# Engineering an antibody Fv against ribosomal protein eL8

The target is the archaeal large ribosomal subunit protein eL8.

Target sequence: MTMATYIKFETTAALAEKALKALEVARTTGKIRIGVNEVTKSIERGKAKLVIMAEDVDPPEIMIHIPILCNEKKIPYVYVKTKDELGKTAGLKVSTSSIAISDEGKAKKQIEEIQKDLEKIGK

Starting Fv, numbered sequentially along each chain: VH: QVQLVQSGAEVKKPGSSVKVSCKASGGTFKFPTTHWVRQAPGQGLEWMGEIIMIFGLTDYNQRFKGRVTITADESTSTAYMELSSLRSEDTAVYYCARSNSSGPFIWFYIWGQGTLVTVSS VL: DIVMTQTPLSLSVTPGQPASISCRSSQSLQDSNGSTFLHWYLQKPGQSPQLLIYEASKRASGVPDRFSGSGSGTDFTLKISRVEAEDVGVYYCMQSLEVPYTFGQGTKLEIK

Co-folded model of the target and the binder:
């Protein structure tokens, strides 16, 4: 059994819930990018405000670059437990591995709270 | 410290294709992105597209409608731009450029020397 | 596509005098954080473009302090406090907010 190397830290249930609530608000009032390729482009362009990754991606190798690129571009990122939960919150009928919030819409304060929580754990 | 060196000038006939190379030397950025910008004689600058080199992820200016293809050979740090179905108005200098190595914004901090492509019958 | 409009398109300046170039975008170039996706390049005669100003107001490495950028929203200005002979060339603004990235038409600066 191989541990997923793209999971760089533990996201508490409270922080994951904050991220999913921010995602739901941004989906309806802002802009989101769905899937590894669109998330990668959003980070590279400096448009991503928050990146959310599922912890159950298989194969995990498709995710390895995302935390690294986020760190280089100074984009905050967090994890949620499952692709199904992430996809459902994004309004999809299918699962997804990752999402970037590119326009916060009305979620700006929620994303700022997440950034503060990440700073408390050294992220 | 990073240098971008492009392939030499080309003369092409209408309807043909051209492939311009852009080789990088130096630099330490882990996920470089190469952009292509052209400039017709006496005219302004026009962004054509980009590639995130290690992933082969591209995006294009839709005004070229699939005539442009950008590829990369990450092992040699070389990007390529191919423009097909050439017309006389494609006569231009074609530049490659790299976006900044860090920070949240795209701006072109280094440019290649340019490659003149002349399309004439 | 975001349209970038520069004025003037041509500028003739006596050495030592100031110059000012305007760039207007068809939509705001600021995101929700107030970050500004506007950059300036100088293309000297016979050369590739070179970065002059990034994020509206930040000078690139090696750019003299006589160059300054300002502006917000849709209206941006590049100023040269005292034009020198080596400042001759074409100045372009560029937006990087949305793909395709777009440039202004260019402003040719000449010495009178």
């Amino acid at each position: 059994m191989t541990m997923a190397t793209y999971i760089k830290f533990e996201t508490t249930a409270a922080l994951a819930e904050k991220a999913l609530k921010a995602l739901e608000v941004a989906r309806t009032t802002g802009k989101i990018r769905i899937g590894v390729n669109e998330v990668t482009k959003s980070i590279e362009r400096g448009k991503a405000k928050l990146v959310i990754m599922a912890e159950d991606v298989d194969p995990p190798e498709i995710m390895i670059h995302i935390p690294i690129l986020c760190n280089e571009k100074k984009i905050p990122y967090v994890y949620v437990k499952t692709k199904d939960e992430l996809g459902k919150t994004a309004g999809l009928k299918v699962s997804t591995s990752s999402i970037a919030i590119s326009d916060e819409g009305k979620a700006k304060k929620q994303i700022e709270e997440i950034q503060k929580d990440l700073e408390k754990i050294g992220k | 410290q990073v240098q971008l060196v492009q392939s030499g000038a080309e003369v092409k006939k209408p309807g043909s294709s051209v492939k311009v190379s852009c080789k990088a030397s130096g630099g330490t950025f882990k996920f470089p992105t190469t952009h292509w910008v052209r400039q017709a004689p006496g005219q302004g600058l026009e962004w054509m597209g980009e590639i995130i080199m290690i992933f082969g992820l591209t995006d294009y200016n839709q005004r070229f409608k699939g005539r442009v293809t950008i590829t990369a050979d990450e092992s040699t740090s070389t990007a390529y731009m191919e423009l097909s179905s050439l017309r006389s108005e494609d006569t231009a200098v074609y530049y490659c450029a790299r976006s900044n190595s860090s920070g949240p914004f795209i701006w072109f901090y280094i440019w290649g020397q340019g490659t003149l492509v002349t399309v004439s019958s | 596509d975001i349209v970038m409009t520069q004025t003037p398109l041509s500028l003739s300046v006596t050495p030592g005098q100031p110059a000012s170039i305007s760039c207007r975008s068809s939509q705001s170039l600021q995101d929700s954080n107030g970050s500004t996706f506007l950059h300036w390049y100088l293309q000297k005669p016979g050369q590739s473009p070179q970065l002059l100003i990034y994020e509206a107001s930040k000078r690139a490495s090696g750019v003299p302090d006589r160059f300054s950028g300002s502006g917000s929203g849709t209206d941006f200005t590049l100023k040269i406090s005292r034009v020198e002979a080596e400042d001759v060339g074409v100045y372009y603004c560029m937006q990087s907010l949305e793909v395709p990235y777009t440039f202004g038409q260019g402003t040719k600066l000449e010495i009178k």

All structures and binding effects here are computational predictions, and none has been measured by experiment.

1. The first mutant carries heavy I106R, in CDR-H3, where the isoleucine has no steady contact with the target. The sequence containing this replacement is predicted to bind far more loosely than the starting design. The arginine cannot be placed with confidence, so its contacts offer no explanation. The starting design is retained.

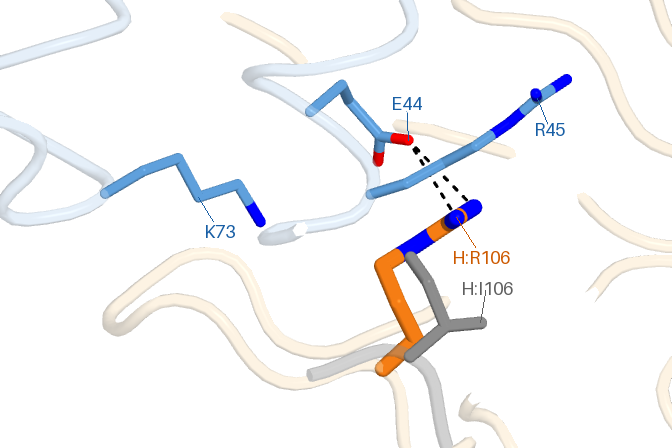
Heavy I106R, with the old side chain in gray, the new one in orange, and target E44, R45 and K73 in blue. Here and below, any dashes link polar atoms that lie close in one sampled model; the text follows the consensus of the predictions, so the two can differ.

2. Heavy F105T replaces the neighboring phenylalanine, which also lacks a consistent target partner. Predicted affinity improves. The threonine only grazes target K73, and light F37 stops packing against target K47, so the contacts do not account for the gain. Perhaps a smaller side chain lets CDR-H3 settle more easily. This mutant becomes the best design so far.

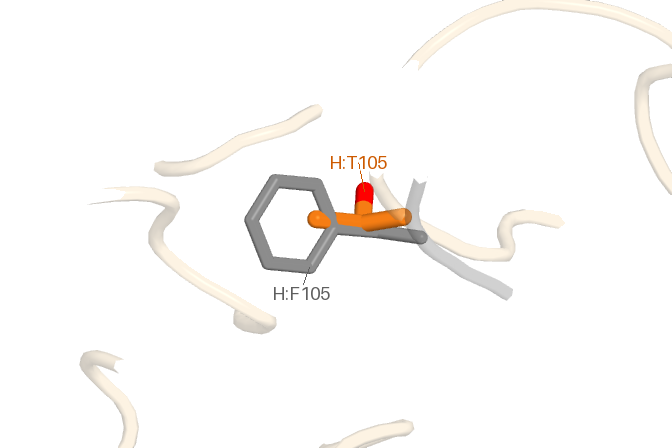
Heavy F105T, with no target residue near enough to be drawn.

3. Heavy F31L alters a CDR-H1 phenylalanine that lies against H65, I68 and L69 on a target helix. In this variant, the modelled association is weaker than in the best design so far. Leucine reaches only L69, which suggests that the broad aromatic ring is needed to span this largely nonpolar patch. Heavy F31 stays.

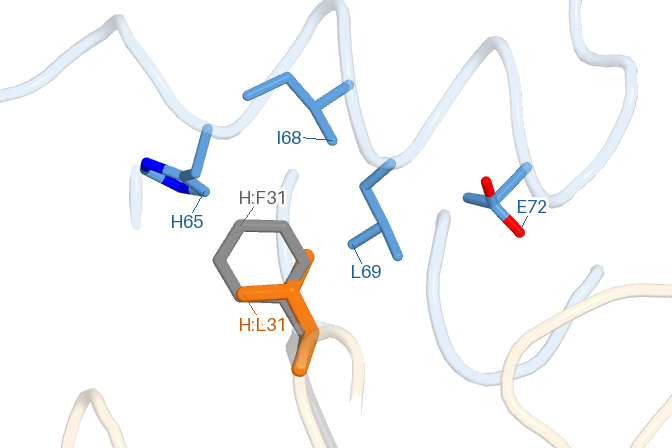
Heavy F31L beside target H65, I68, L69 and E72.

4. Light S32N changes a CDR-L1 serine that forms a hydrogen bond to target E104 and a backbone hydrogen bond to target K108. Introducing it brings a decline in predicted binding. Asparagine preserves the K108 bond but exchanges E104 for target D103. The longer side chain may fit this polar site less well, and the serine is kept.

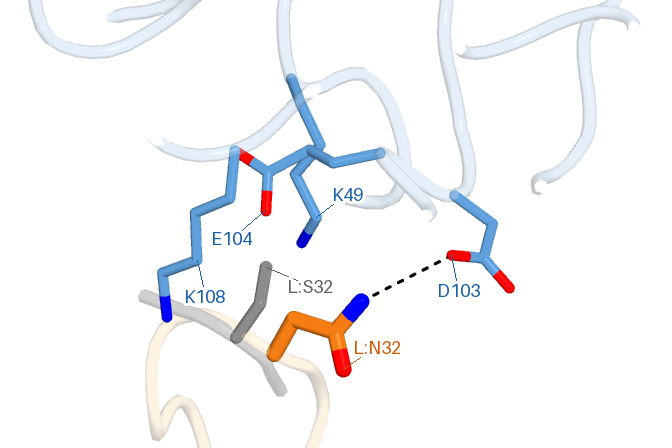
Light S32N with target K49, D103, E104 and K108.

5. Heavy I106V shortens an isoleucine that, in the best design so far, rests against target E44 and R45. Following this replacement, the complex is predicted to be more stable. Valine packs against R45 alone. Heavy T105 gains a backbone hydrogen bond to target K73 and light E98 gains a salt bridge to target K47, while heavy D59 loses one to target K41. Trimming one carbon may allow the nearby loops to seat better. The replacement is carried forward with heavy F105T.

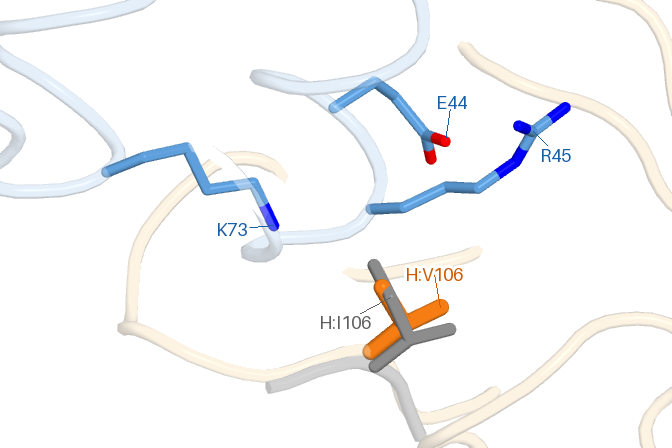
Heavy I106V with target E44, R45 and K73.

6. Heavy P104V replaces a CDR-H3 proline that just brushes target G46 and K73. The resulting sequence is predicted to bind about as tightly as the best design so far. Valine makes the same glancing contacts and adds another with target K74, all apparently too slight to matter. The replacement is not adopted here.

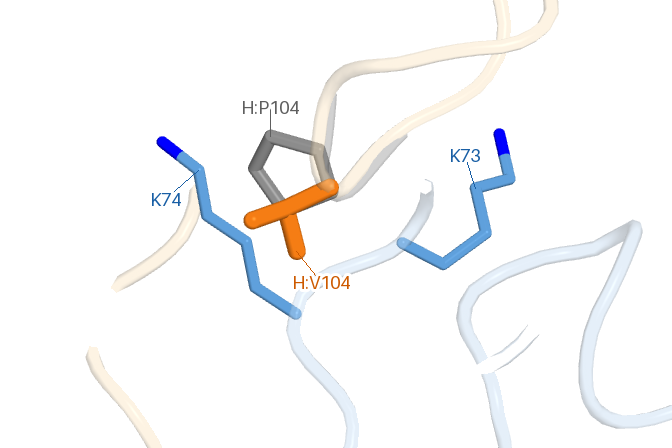
Heavy P104V near target K73 and K74.

7. Heavy V106R puts a long, positive side chain in place of the valine lying against target R45. Computed affinity is reduced. The arginine forms a salt bridge with target E44 and still packs against R45, but this brings two positive charges together. Heavy T105 also loses its bond to target K73, although heavy D59 regains its bridge to target K41. Repulsion and extra bulk probably outweigh the new ion pairs, and valine remains.

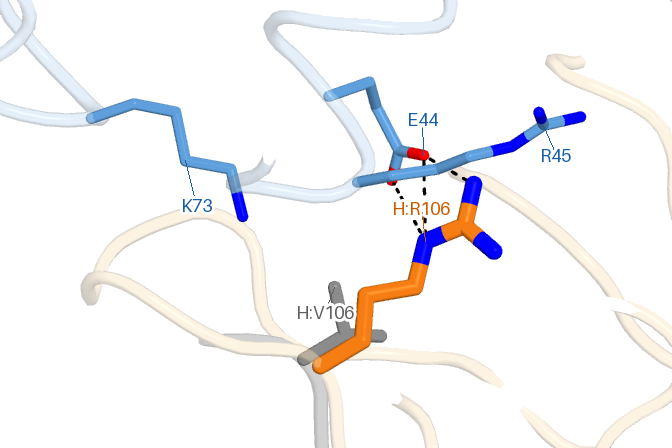
Heavy V106R with target E44, R45 and K73.

8. Light S32N is tried again, now alongside heavy V106, with the serine still bonded to target E104 and K108. In this variant, predicted binding is weaker than in the best design so far. This time asparagine holds E104 but gives up K108, and the salt bridge from light E98 to target K47 disappears. In both backgrounds it keeps only one of serine's two original bonds, a plausible reason for both declines. Serine is retained.

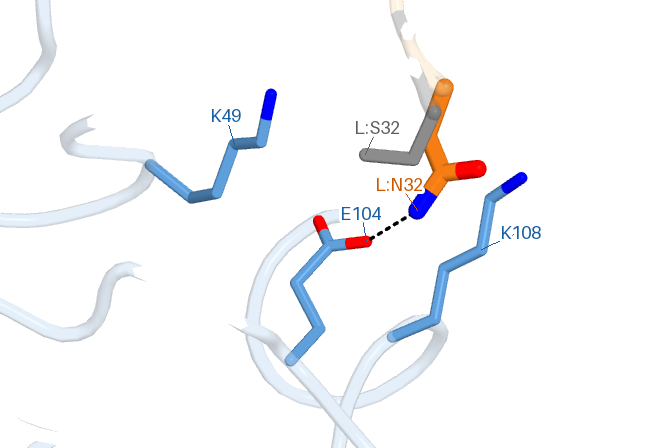
Light S32N with target K49, E104 and K108.

9. The next mutant combines heavy S101G + light S32N + light N33Y. Heavy S101 skims target E72 and K73, light S32 bonds to target E104 and K108, and light N33 has faint contacts with target K49, E104 and K108. Introducing all three gives a large decline in predicted binding. Glycine keeps the same marginal contacts, tyrosine packs against K49, and asparagine again loses the K108 bond. Light S32N probably contributes, given its effect alone, but the roles of the other two cannot be separated. None is kept.

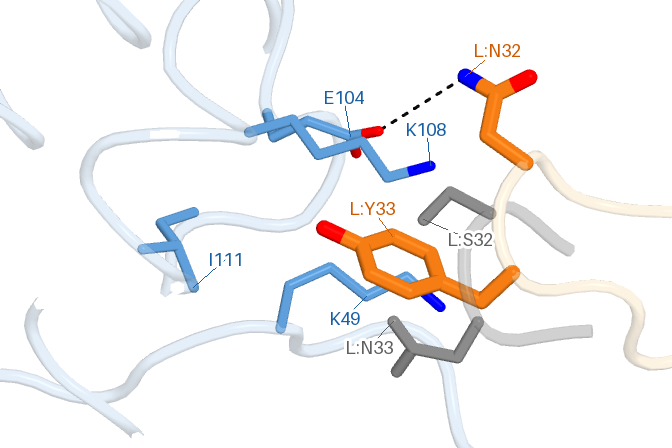
Light S32N + light N33Y with target K49, E104, K108 and I111.

10. Heavy F55H alters a CDR-H2 phenylalanine that sits against target T40 and H65. Following this replacement, the modelled complex is far less stable. Histidine retains only H65, heavy F31 loses target H65 and L69, and heavy I52 loses target K41. A salt bridge from heavy D59 to K41 does not compensate, nor does new packing of light N33 and L97 against target K49 and K47, respectively. The smaller, more polar ring seems to unsettle a whole cluster of nonpolar contacts, so phenylalanine stays.

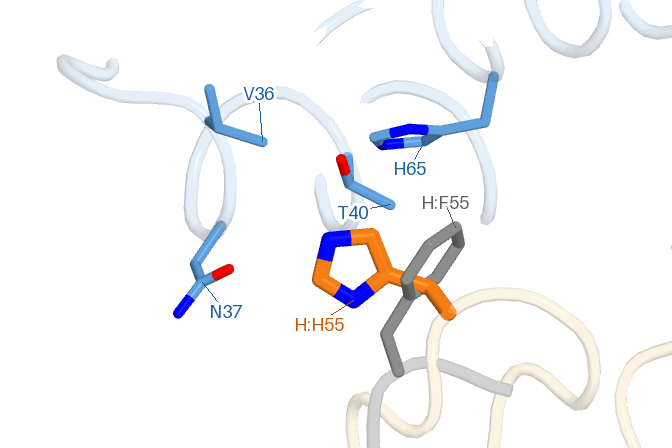
Heavy F55H among target V36, N37, T40 and H65.

11. Heavy I54Y + heavy D59E + heavy P104V changes two loops at once. In CDR-H2, I54 has no steady target contact and D59 forms a salt bridge with target R45; in CDR-H3, P104 grazes target G46 and K73. Predicted affinity improves. The tyrosine finds no lasting partner, but the longer glutamate bridges both target K41 and R45 and packs against the latter, while valine lies against target K74. Heavy F29 now meets target L69 and E72, and heavy S102 hydrogen-bonds to E72. In exchange, heavy I52 and L57 lose K41, and heavy F55 loses target T40. Glutamate's reach is an attractive explanation, but no single replacement can take the credit, and P104V alone made little difference. All three are carried forward.

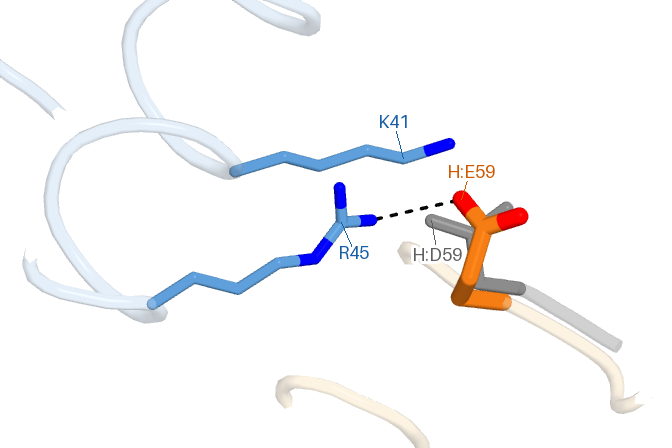
Heavy D59E with target K41 and R45.

12. Light L97I changes a CDR-L3 leucine that makes a backbone hydrogen bond to target K47. The sequence containing it is expected to bind with essentially unchanged tightness. Isoleucine preserves that bond, which probably depends little on side-chain branching. Elsewhere, heavy S99 gains a hydrogen bond to target E44 and heavy V104 loses its packing against target K74. Leucine is kept.

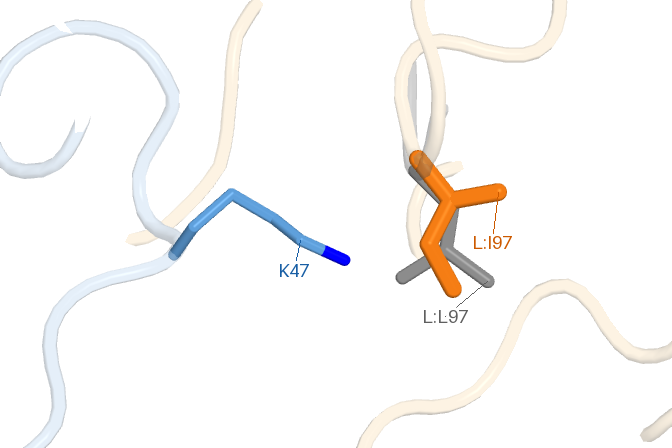
Light L97I beside target K47.

13. Heavy F31I places a branched aliphatic residue where phenylalanine covers target H65, I68 and L69. In this variant, the computed interaction is weaker than in the best design so far. Isoleucine touches H65 and L69 but misses I68. Heavy F29 also loses target L69 and E72, and heavy S102 loses its bond to E72. Like leucine, isoleucine appears too small to cover the patch, and it is not adopted.

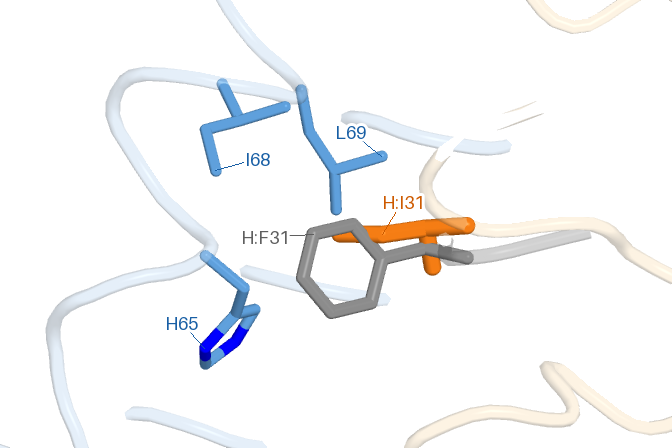
Heavy F31I with target H65, I68 and L69.

14. Light S32A removes the hydroxyl from the serine that bonds to target E104 and K108. Introducing it produces a steep decline in predicted binding. The backbone bond to K108 survives, but a methyl group cannot hydrogen-bond to E104. Together with the asparagine mutants, this suggests that the site needs a short polar residue able to maintain both bonds. Serine stays.

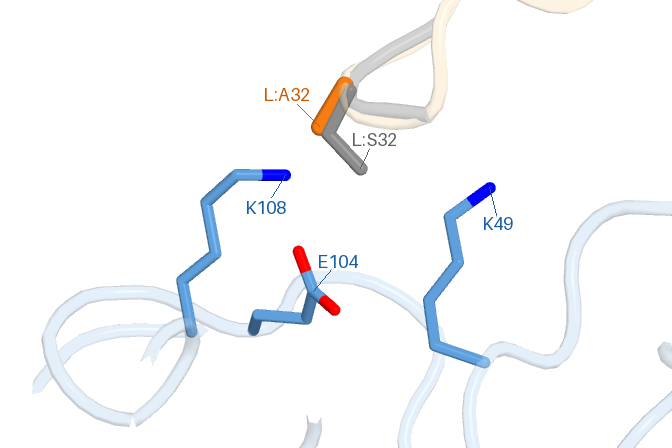
Light S32A with target K49, E104 and K108.

15. Heavy T33K replaces a CDR-H1 threonine that both hydrogen-bonds to target E44 and packs against it. Following this replacement, the complex is predicted to be far less stable. Despite its complementary charge, lysine forms no salt bridge with E44 and merely brushes it and target R45. Heavy F29 loses target L69 and E72, and the loss of a like-charge approach between heavy E50 and target E44 does not make up the deficit. Lysine is probably too long for the site, and threonine is retained.

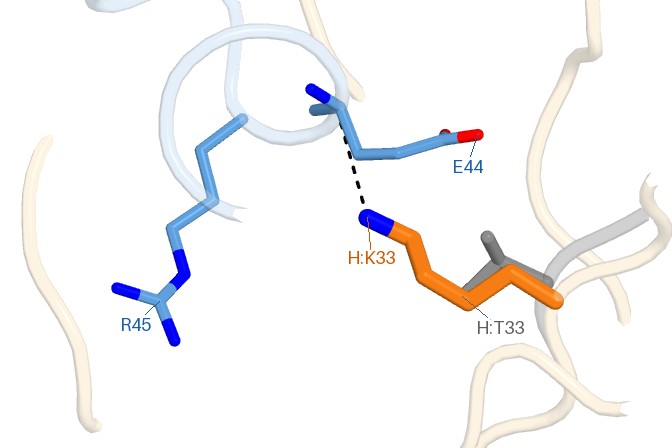
Heavy T33K with target E44 and R45.

The best design overall is mutant 11, which carries I54Y + D59E + P104V + F105T + I106V on the heavy chain and leaves the light chain unchanged. Its interface is modelled with confidence, and it is predicted to bind far better than the starting Fv.

Final sequence: VH: QVQLVQSGAEVKKPGSSVKVSCKASGGTFKFPTTHWVRQAPGQGLEWMGEIIMYFGLTEYNQRFKGRVTITADESTSTAYMELSSLRSEDTAVYYCARSNSSGVTVWFYIWGQGTLVTVSS VL: DIVMTQTPLSLSVTPGQPASISCRSSQSLQDSNGSTFLHWYLQKPGQSPQLLIYEASKRASGVPDRFSGSGSGTDFTLKISRVEAEDVGVYYCMQSLEVPYTFGQGTKLEIK

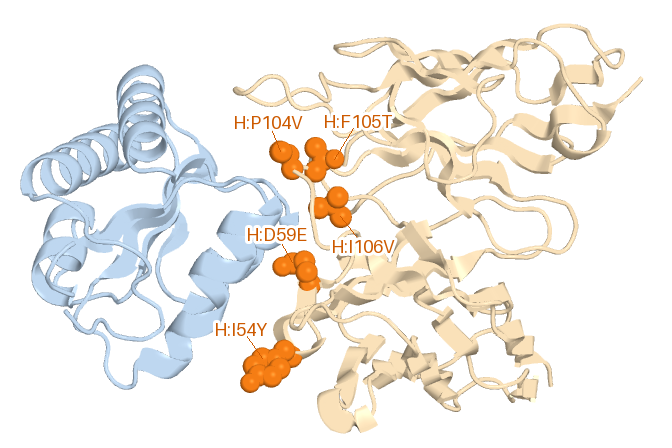
The final complex, with the target in pale blue, the binder in pale orange, and side chains that differ from the start as orange spheres.

Against this target, the predictions favor aromatic cover for the helix bearing H65, I68 and L69. Heavy F31 spans all three, flanked by heavy F29 and F55. On the target helix bearing K41, E44 and R45, they favor a short hydrogen-bonding threonine at heavy 33 and a compact nonpolar valine at heavy 106. Glutamate at heavy 59 reaches both positive residues, although it is tested only in combination.

In CDR-H3, threonine is preferred to phenylalanine at heavy 105, and heavy S102, G103 and T105 hold target E72 and K73 through hydrogen bonds, mostly involving backbone. On the light chain, the predictions favor serine at 32 for target E104 and K108, while light D31 and E98 supply negative partners for target K49 and K47.

The changes to avoid, on these predictions, are smaller aliphatic residues at heavy 31, histidine at heavy 55, asparagine or alanine at light 32, and long positive side chains at heavy 33 or 106, where the inviting negative charge of target E44 sits next to the positive charge of R45.